# Shaping a minibinder against MsrA

Our target is bacterial peptide methionine sulfoxide reductase MsrA, an enzyme that repairs oxidized methionine. The site takes in its N-terminal stretch, a helical segment bearing glutamates, and neighbouring loops that mix polar and hydrophobic side chains.

Here is the target: MSSKTTLPTAQTALPGRSTPLPTDEVHFVSGRPLKGPHPEGFQTAIFGMGCFWGVERKFWSVPGVWVTSVGYSGGITPNPTYEETCTGLTGQTEVVQVVFNPDEISYAELLKTFWEGHDPTQGMRQGNDIGSTYRSAIYYLDEDQRQQAEASRDAYQAALTAAGRGTITTEITQAGPYYFAEGYHQGYLAKNPNGYCGIGGTGVVCPIGVGVDA

We start from this helical minibinder of 69 residues: NVADLSFEELERRSAAIMRRLFLYRRYNHSNGGSGSSSSSALEAAYFTEEEPEIFRRYYRRKRELEERQ

Modelled complex:
Amino acid sequence: MSSKTTLPTAQTALPGRSTPLPTDEVHFVSGRPLKGPHPEGFQTAIFGMGCFWGVERKFWSVPGVWVTSVGYSGGITPNPTYEETCTGLTGQTEVVQVVFNPDEISYAELLKTFWEGHDPTQGMRQGNDIGSTYRSAIYYLDEDQRQQAEASRDAYQAALTAAGRGTITTEITQAGPYYFAEGYHQGYLAKNPNGYCGIGGTGVVCPIGVGVDA
Amino acid sequence: NVADLSFEELERRSAAIMRRLFLYRRYNHSNGGSGSSSSSALEAAYFTEEEPEIFRRYYRRKRELEERQ
Repeated sequence: MSSKTTLPTAQTALPGRSTPLPTDEVHFVSGRPLKGPHPEGFQTAIFGMGCFWGVERKFWSVPGVWVTSVGYSGGITPNPTYEETCTGLTGQTEVVQVVFNPDEISYAELLKTFWEGHDPTQGMRQGNDIGSTYRSAIYYLDEDQRQQAEASRDAYQAALTAAGRGTITTEITQAGPYYFAEGYHQGYLAKNPNGYCGIGGTGVVCPIGVGVDA
Repeated sequence: NVADLSFEELERRSAAIMRRLFLYRRYNHSNGGSGSSSSSALEAAYFTEEEPEIFRRYYRRKRELEERQ
């Protein structure tokens, strides 16, 4: 009945803990505080796109991005360990948290990176990474983000359909708690240049977020 | 009965479940996705009825031991 590709119930979910896991104080690439305080007026976006090692790298050098972190969100188990998420019994998605300056980069531009950076049609997997933790997800923090996420999904679905691709399975829901992953996960591919995370997109261009010149 | 398993038995069984989940992922990767093997590959991804409770009890006990050190 249940599997690592299905979400747990409250009765089957692992218990987790009330205490946050130790994590890095500053980001290895940017040197900026993971937990802030962040500059006034900066916003936060939360995305699931598969293995968060490669996902974080897609964002941390984008102009207008202040700091990234990787973590767990969208599920049941509070403050899970990575090992616990590997069971498929936390309900959590591996996510990137992106703190950005909206005067330099828009949420719509981040959504373009999101849609083009992975295959959002794969349900409870991303490529060869099978499990609910690798699902495509957008966890929006306010109504403006919800409207943009849903509009971008509809636009990208039309582009995917025109290219003969599948149906978007991305979970688009209001953000719940964000739990920082263990410190060794933060900035992983910069700390470990020989590391690997092969997250790639469909090859289909997202028409939203190209901005004023599109 | 899962309720009667010692911590050591919970740990051993949890490790075995994780190994099976890892092997399932490896099979799909080796096949390149070009033709999933039959229903047996899909069965390897599913928990038995007891396995979620084995994980729940193991991780609860592990957390309690870590908090009591």

All the structures and binding effects we discuss are computed predictions, not measurements. Substitutions are always in the binder, and each variant is compared with its parent, the best design so far.

## Variant 1

We begin with arginine 25 to isoleucine, and get a predicted loss. In the parent, this helix 1 arginine forms a salt bridge with the target's Asp129. Isoleucine has neither the charge nor the reach for that, which may be why the variant cannot be placed reliably on the target.

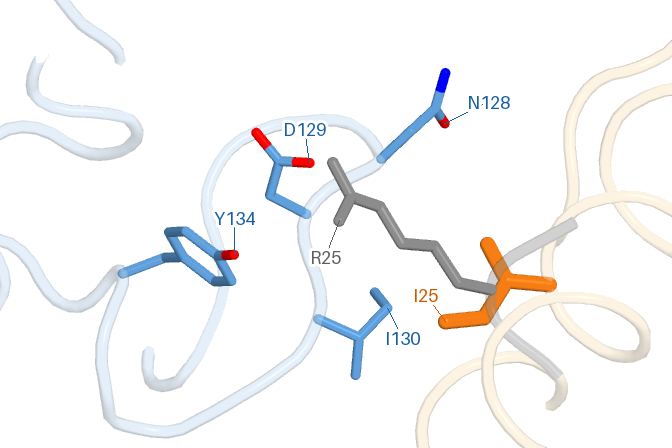
Arginine 25 to isoleucine, with the old side chain gray, the new one orange, and target residues including Asp129 and Tyr134 blue. In every panel, a dashed line is a polar contact in that particular model; the description keeps to bonds found in a majority of the models.

## Variant 2

Arginine 56 to methionine, in helix 3, also gives a predicted loss. The arginine lies along target residues Gln11 to Leu14, hydrogen bonding to the backbone of Gln11 and Ala13. Methionine cannot donate those bonds, a plausible cause, though its binding geometry is uncertain.

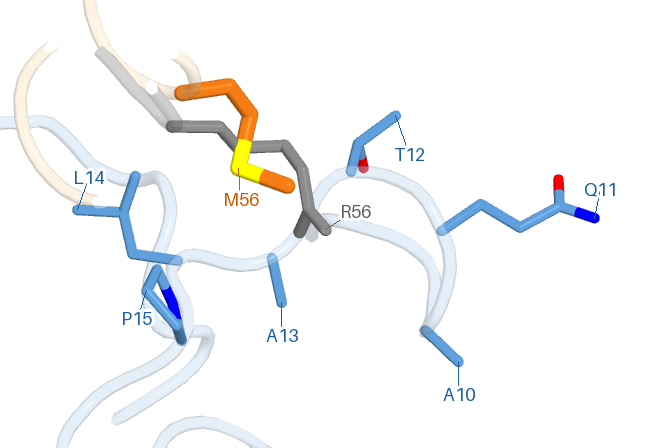
Arginine 56 to methionine, beside target residues Ala10 through Pro15.

## Variant 3

With lysine 62 to histidine, the predicted loss is large. This helix 3 lysine pairs with the target's Glu83. Histidine, shorter and mostly neutral, probably cannot sustain the salt bridge, and no dependable complex emerges.

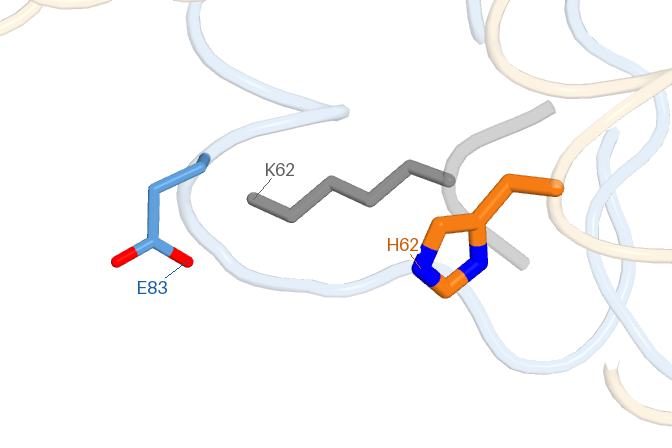
Lysine 62 to histidine, with the target's Glu83.

## Variant 4

Now take methionine 18 to arginine, alanine 45 to serine and arginine 63 to histidine. Together they bring a predicted loss. Position 18 trades packing against the target's Cys86 and Thr87 for a salt bridge with Glu83, while Ser45 settles against the target's Lys4. His63 still meets the target's Arg17, but gives up Pro15 and a hydrogen bond to the Gly16 backbone. The new contacts apparently fail to compensate, although we cannot blame any single substitution.

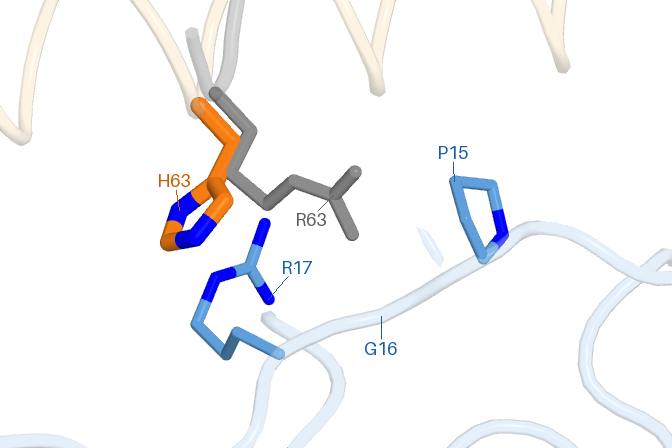
Arginine 63 to histidine, near the target's Pro15, Gly16 and Arg17.

## Variant 5

Phenylalanine 47 to tryptophan produces a large predicted loss. From the loop before helix 3, phenylalanine rests against the target's Ser2, Ser3 and Leu89, sharing a backbone hydrogen bond with Ser2. The bigger ring may not fit, but we have no trustworthy arrangement to inspect.

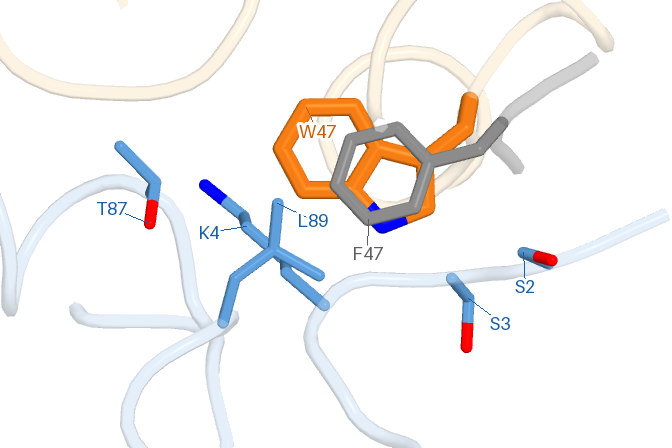
Phenylalanine 47 to tryptophan, among the target's Ser2, Ser3, Lys4, Thr87 and Leu89.

## Variant 6

Proline 52 to lysine, early in helix 3, produces a predicted gain. Lysine keeps the contact with the target's Leu89 and adds a hydrogen bond to the backbone of its Ser3, which proline cannot donate. Nearby, the binder's Phe47 leaves target Ser2 and picks up Lys4 and Thr87. The new bond or this repacking may account for the benefit. This variant becomes the parent.

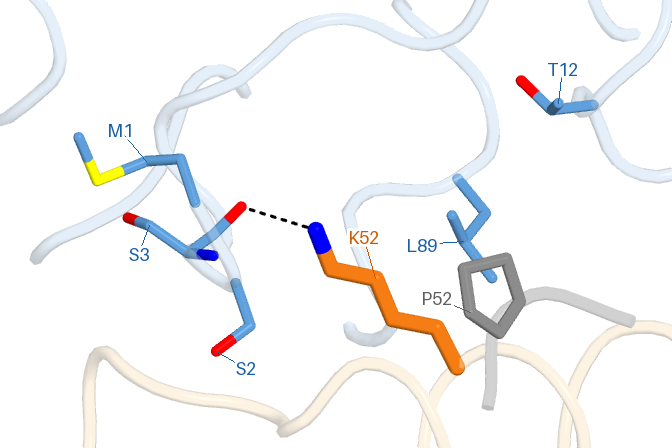
Proline 52 to lysine, with the target's Ser3, Thr12 and Leu89.

## Variant 7

For tyrosine 59 to glutamine, we see a large predicted loss. The helix 3 tyrosine leans on the target's Leu14 and Glu84. Glutamine lacks that broad aromatic surface, which may explain why the binder finds no convincing placement.

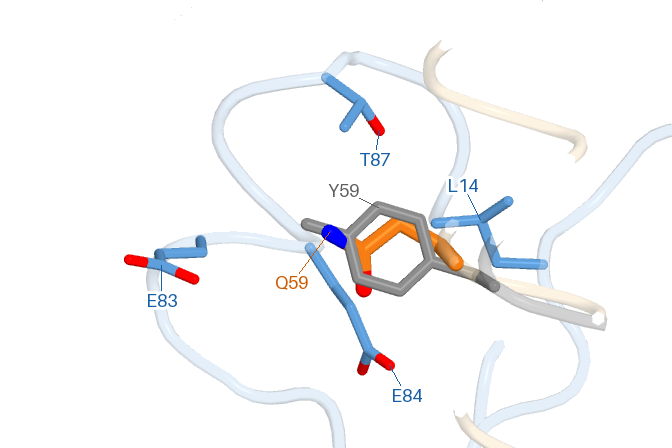
Tyrosine 59 to glutamine, overlaid on the parent's pose beside the target's Leu14, Glu83, Glu84 and Thr87.

## Variant 8

Alanine 44 to glutamate, in helix 2, comes out as a predicted loss. Neither residue touches the target consistently, so direct contacts do not explain it. Elsewhere, Glu49 loses the target's Ser2, and Arg63 its bond to the target's Gly16.

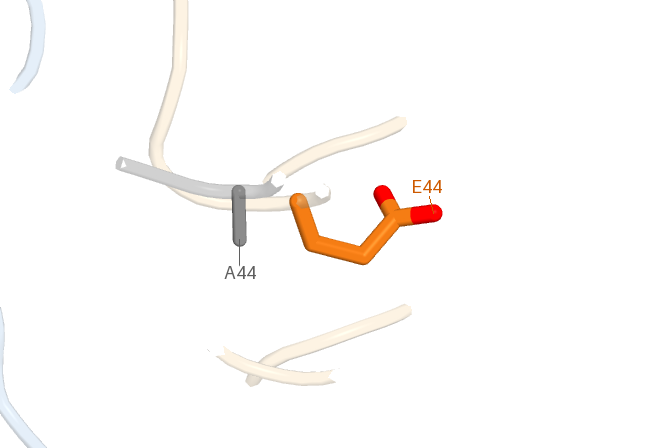
Alanine 44 to glutamate, with no target residue near enough to draw.

## Variant 9

Changing phenylalanine 55 to glutamate leads to a large predicted loss. This helix 3 ring covers the target's Thr87 and Leu89. Burying a carboxylate against that largely nonpolar patch is probably costly, and the variant's position on the target is left unresolved.

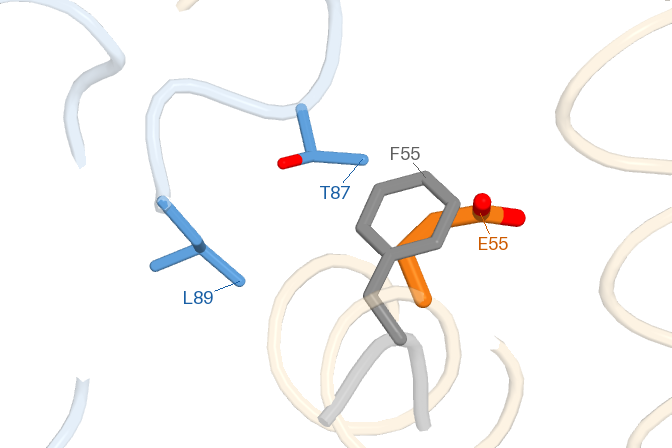
Phenylalanine 55 to glutamate, overlaid on the parent's pose beside the target's Thr87 and Leu89.

## Variant 10

Arginine 63 to glutamine yields a predicted loss. Late in helix 3, glutamine still contacts the target's Pro15, but no longer its Arg17 or the Gly16 backbone. Like histidine earlier, it may be too short to span this loop.

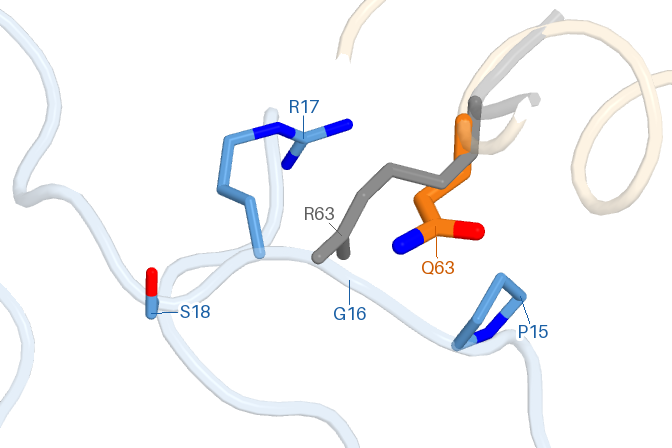
Arginine 63 to glutamine, along target residues Pro15 through Ser18.

## Variant 11

Next comes arginine 25 to methionine, a predicted loss. In this parent, arginine hydrogen bonds to the target's Tyr82 and Tyr134, despite the positive Lys4 nearby. Methionine only grazes those tyrosines. Taken with isoleucine, this suggests that the polar tip matters as well as length.

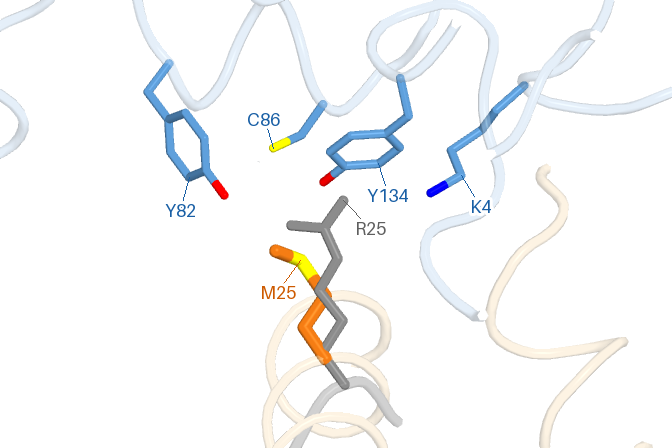
Arginine 25 to methionine, with the target's Lys4, Tyr82, Cys86 and Tyr134.

## Variant 12

Arginine 60 to tryptophan, in helix 3, brings a predicted gain. Both residues lie against the target's Pro15, but the hydrogen bond moves from the backbone of its Gln11 to that of Ala13. Tryptophan offers a flat face for proline plus a hydrogen bond donor. That seems to outweigh contacts lost elsewhere, including Arg63's bond to target Gly16. We carry Trp60 forward.

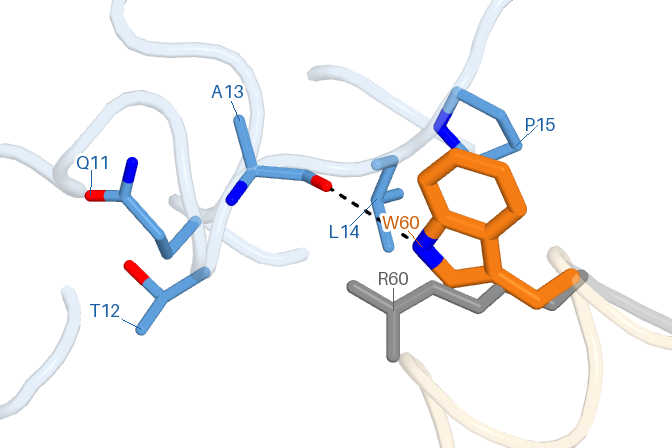
Arginine 60 to tryptophan, beside target residues Gln11 through Pro15.

## Variant 13

Tyrosine 46 to serine leaves predicted binding essentially unchanged. The loop tyrosine contacts the target's Ser2 and Ile130, whereas serine just brushes Ser2. New packing may compensate, with Leu42 meeting target Ile130 and Phe22 meeting target Glu83. We keep the parent.

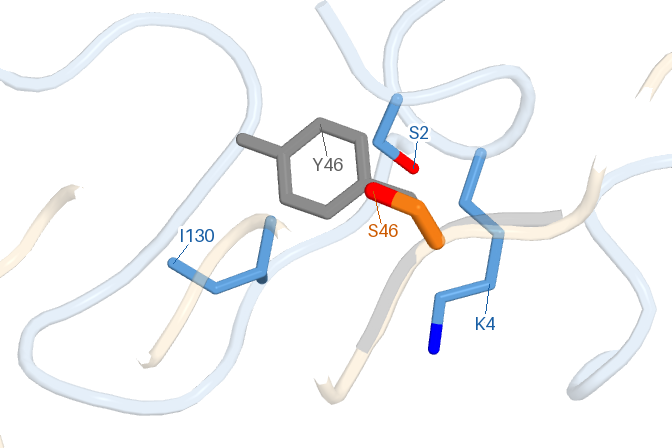
Tyrosine 46 to serine, near the target's Ser2, Lys4 and Ile130.

## Variant 14

Combining arginine 25 to valine, tyrosine 46 to histidine and lysine 52 to serine gives a predicted loss. Val25 forfeits the hydrogen bonds to the target's Tyr82 and Tyr134. His46 preserves the old packing, and Ser52 exchanges target Leu89 for a hydrogen bond to Ser3. Earlier variants make position 25 a suspect, but its effect is not isolated here.

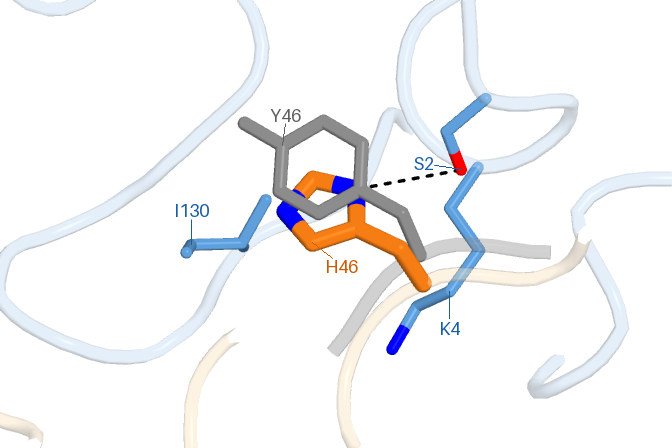
Tyrosine 46 to histidine, near the target's Ser2, Lys4 and Ile130.

## Variant 15

Here we have asparagine 28 to alanine, histidine 29 to arginine and leucine 42 to isoleucine, for a predicted gain. In helix 1, Ala28 nestles against the target's Asn128 and bonds to it through its own backbone. Arg29 retains contact with target Tyr196, adding a salt bridge to Asp129 and a hydrogen bond to Tyr134, as suits a long, positive side chain. In helix 2, Ile42 firms up a marginal contact with target Ile130. Any of these could contribute, and all three substitutions enter the parent.

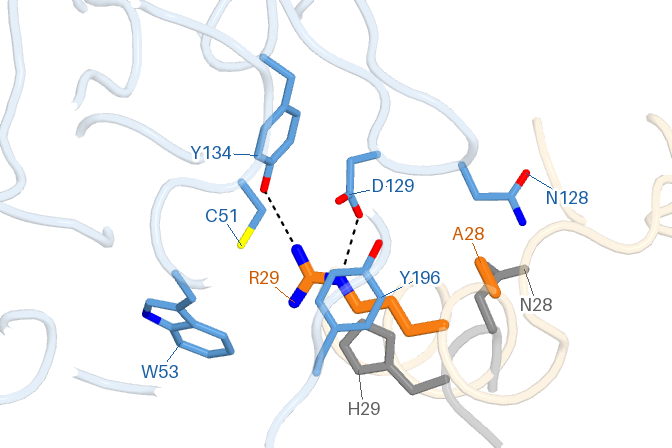
Histidine 29 to arginine and asparagine 28 to alanine, with the target's Asn128, Asp129, Tyr134 and Tyr196.

## Variant 16

Phenylalanine 47 to glutamate, lysine 52 to proline and tryptophan 60 to arginine add up to a large predicted loss. Glu47 abandons the target's Lys4 and Thr87. Pro52 keeps target Leu89, but Arg60 loses the bond to target Ala13 and scarcely reaches Pro15. The whole binder shifts. Removing an aromatic contact while reversing two earlier gains plausibly explains this, though we cannot apportion the damage.

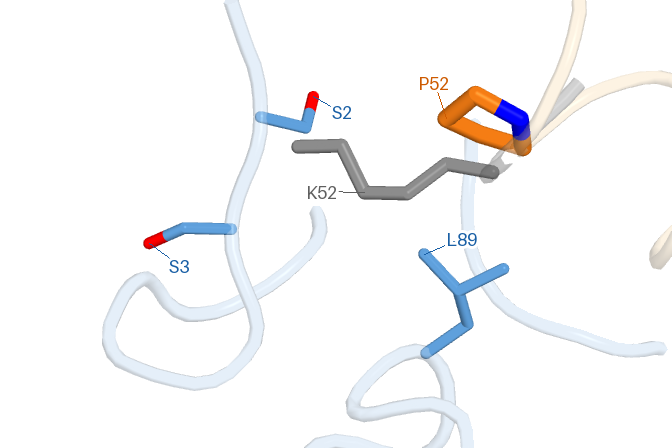
Lysine 52 to proline, with the target's Ser2, Ser3 and Leu89.

## Variant 17

Leucine 21 to isoleucine, in helix 1, results in a predicted loss. Both residues only skim the target's Lys4 and Cys86, so local contacts explain little. Branching nearer the backbone may disturb the helix, where Tyr24 loses its hydrogen bond to the target's Asn128 backbone.

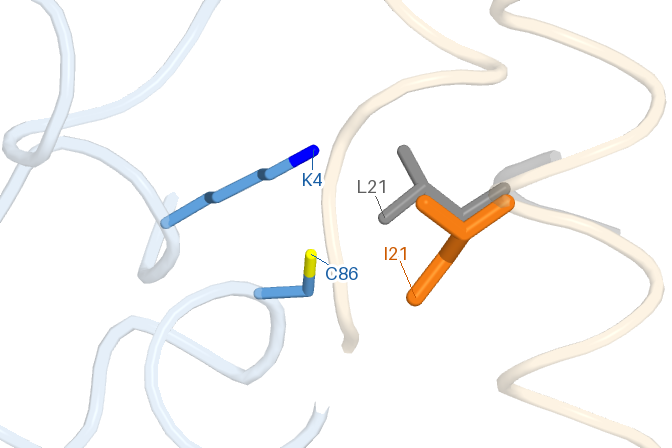
Leucine 21 to isoleucine, beside the target's Lys4 and Cys86.

## What this target wants

The best design is variant 15, a large predicted gain over the start, carrying Ala28, Arg29, Ile42, Lys52 and Trp60.

Its sequence is: NVADLSFEELERRSAAIMRRLFLYRRYARSNGGSGSSSSSAIEAAYFTEEEKEIFRRYYWRKRELEERQ

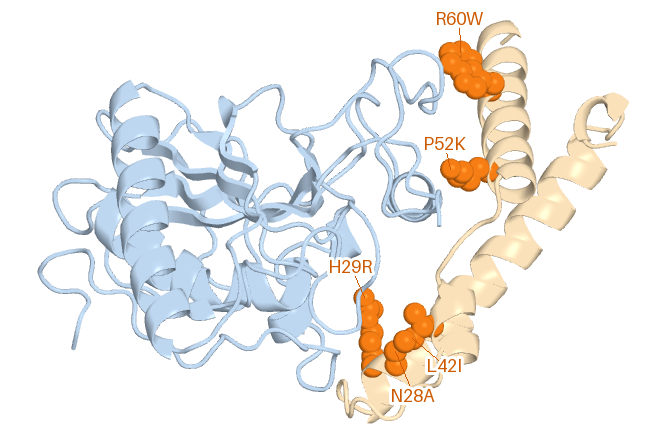
The final complex, with the target pale blue, the binder pale orange, and side chains that differ from the start as orange spheres.

The predictions favor an aromatic core to the interface: Phe47 against the target's Lys4 and Thr87, Phe55 against its Thr87 and Leu89, Tyr59 against its Leu14 and Glu84, and Trp60 against its Pro15.

Around that core, they favor long, positive side chains. Arg25 bonds to the target's tyrosines, Arg56 and Arg63 follow its N-terminal stretch, and lysine is preferred at 52 and 62, although the early polar contacts of those lysines are absent from the final model. Ala28, Arg29 and Ile42 are favored as a group facing the target's Asn128 to Ile130 loop, while binder position 46 tolerates serine.

The predictions argue against hydrophobic replacements for Arg25 or Arg56, shorter residues at 62 or 63, and even the peripheral Ile21 or Glu44. Along with histidine at 62, the single substitutions they disfavor most are those that enlarge the ring at 47 or exchange the rings at 55 and 59 for charged or polar side chains.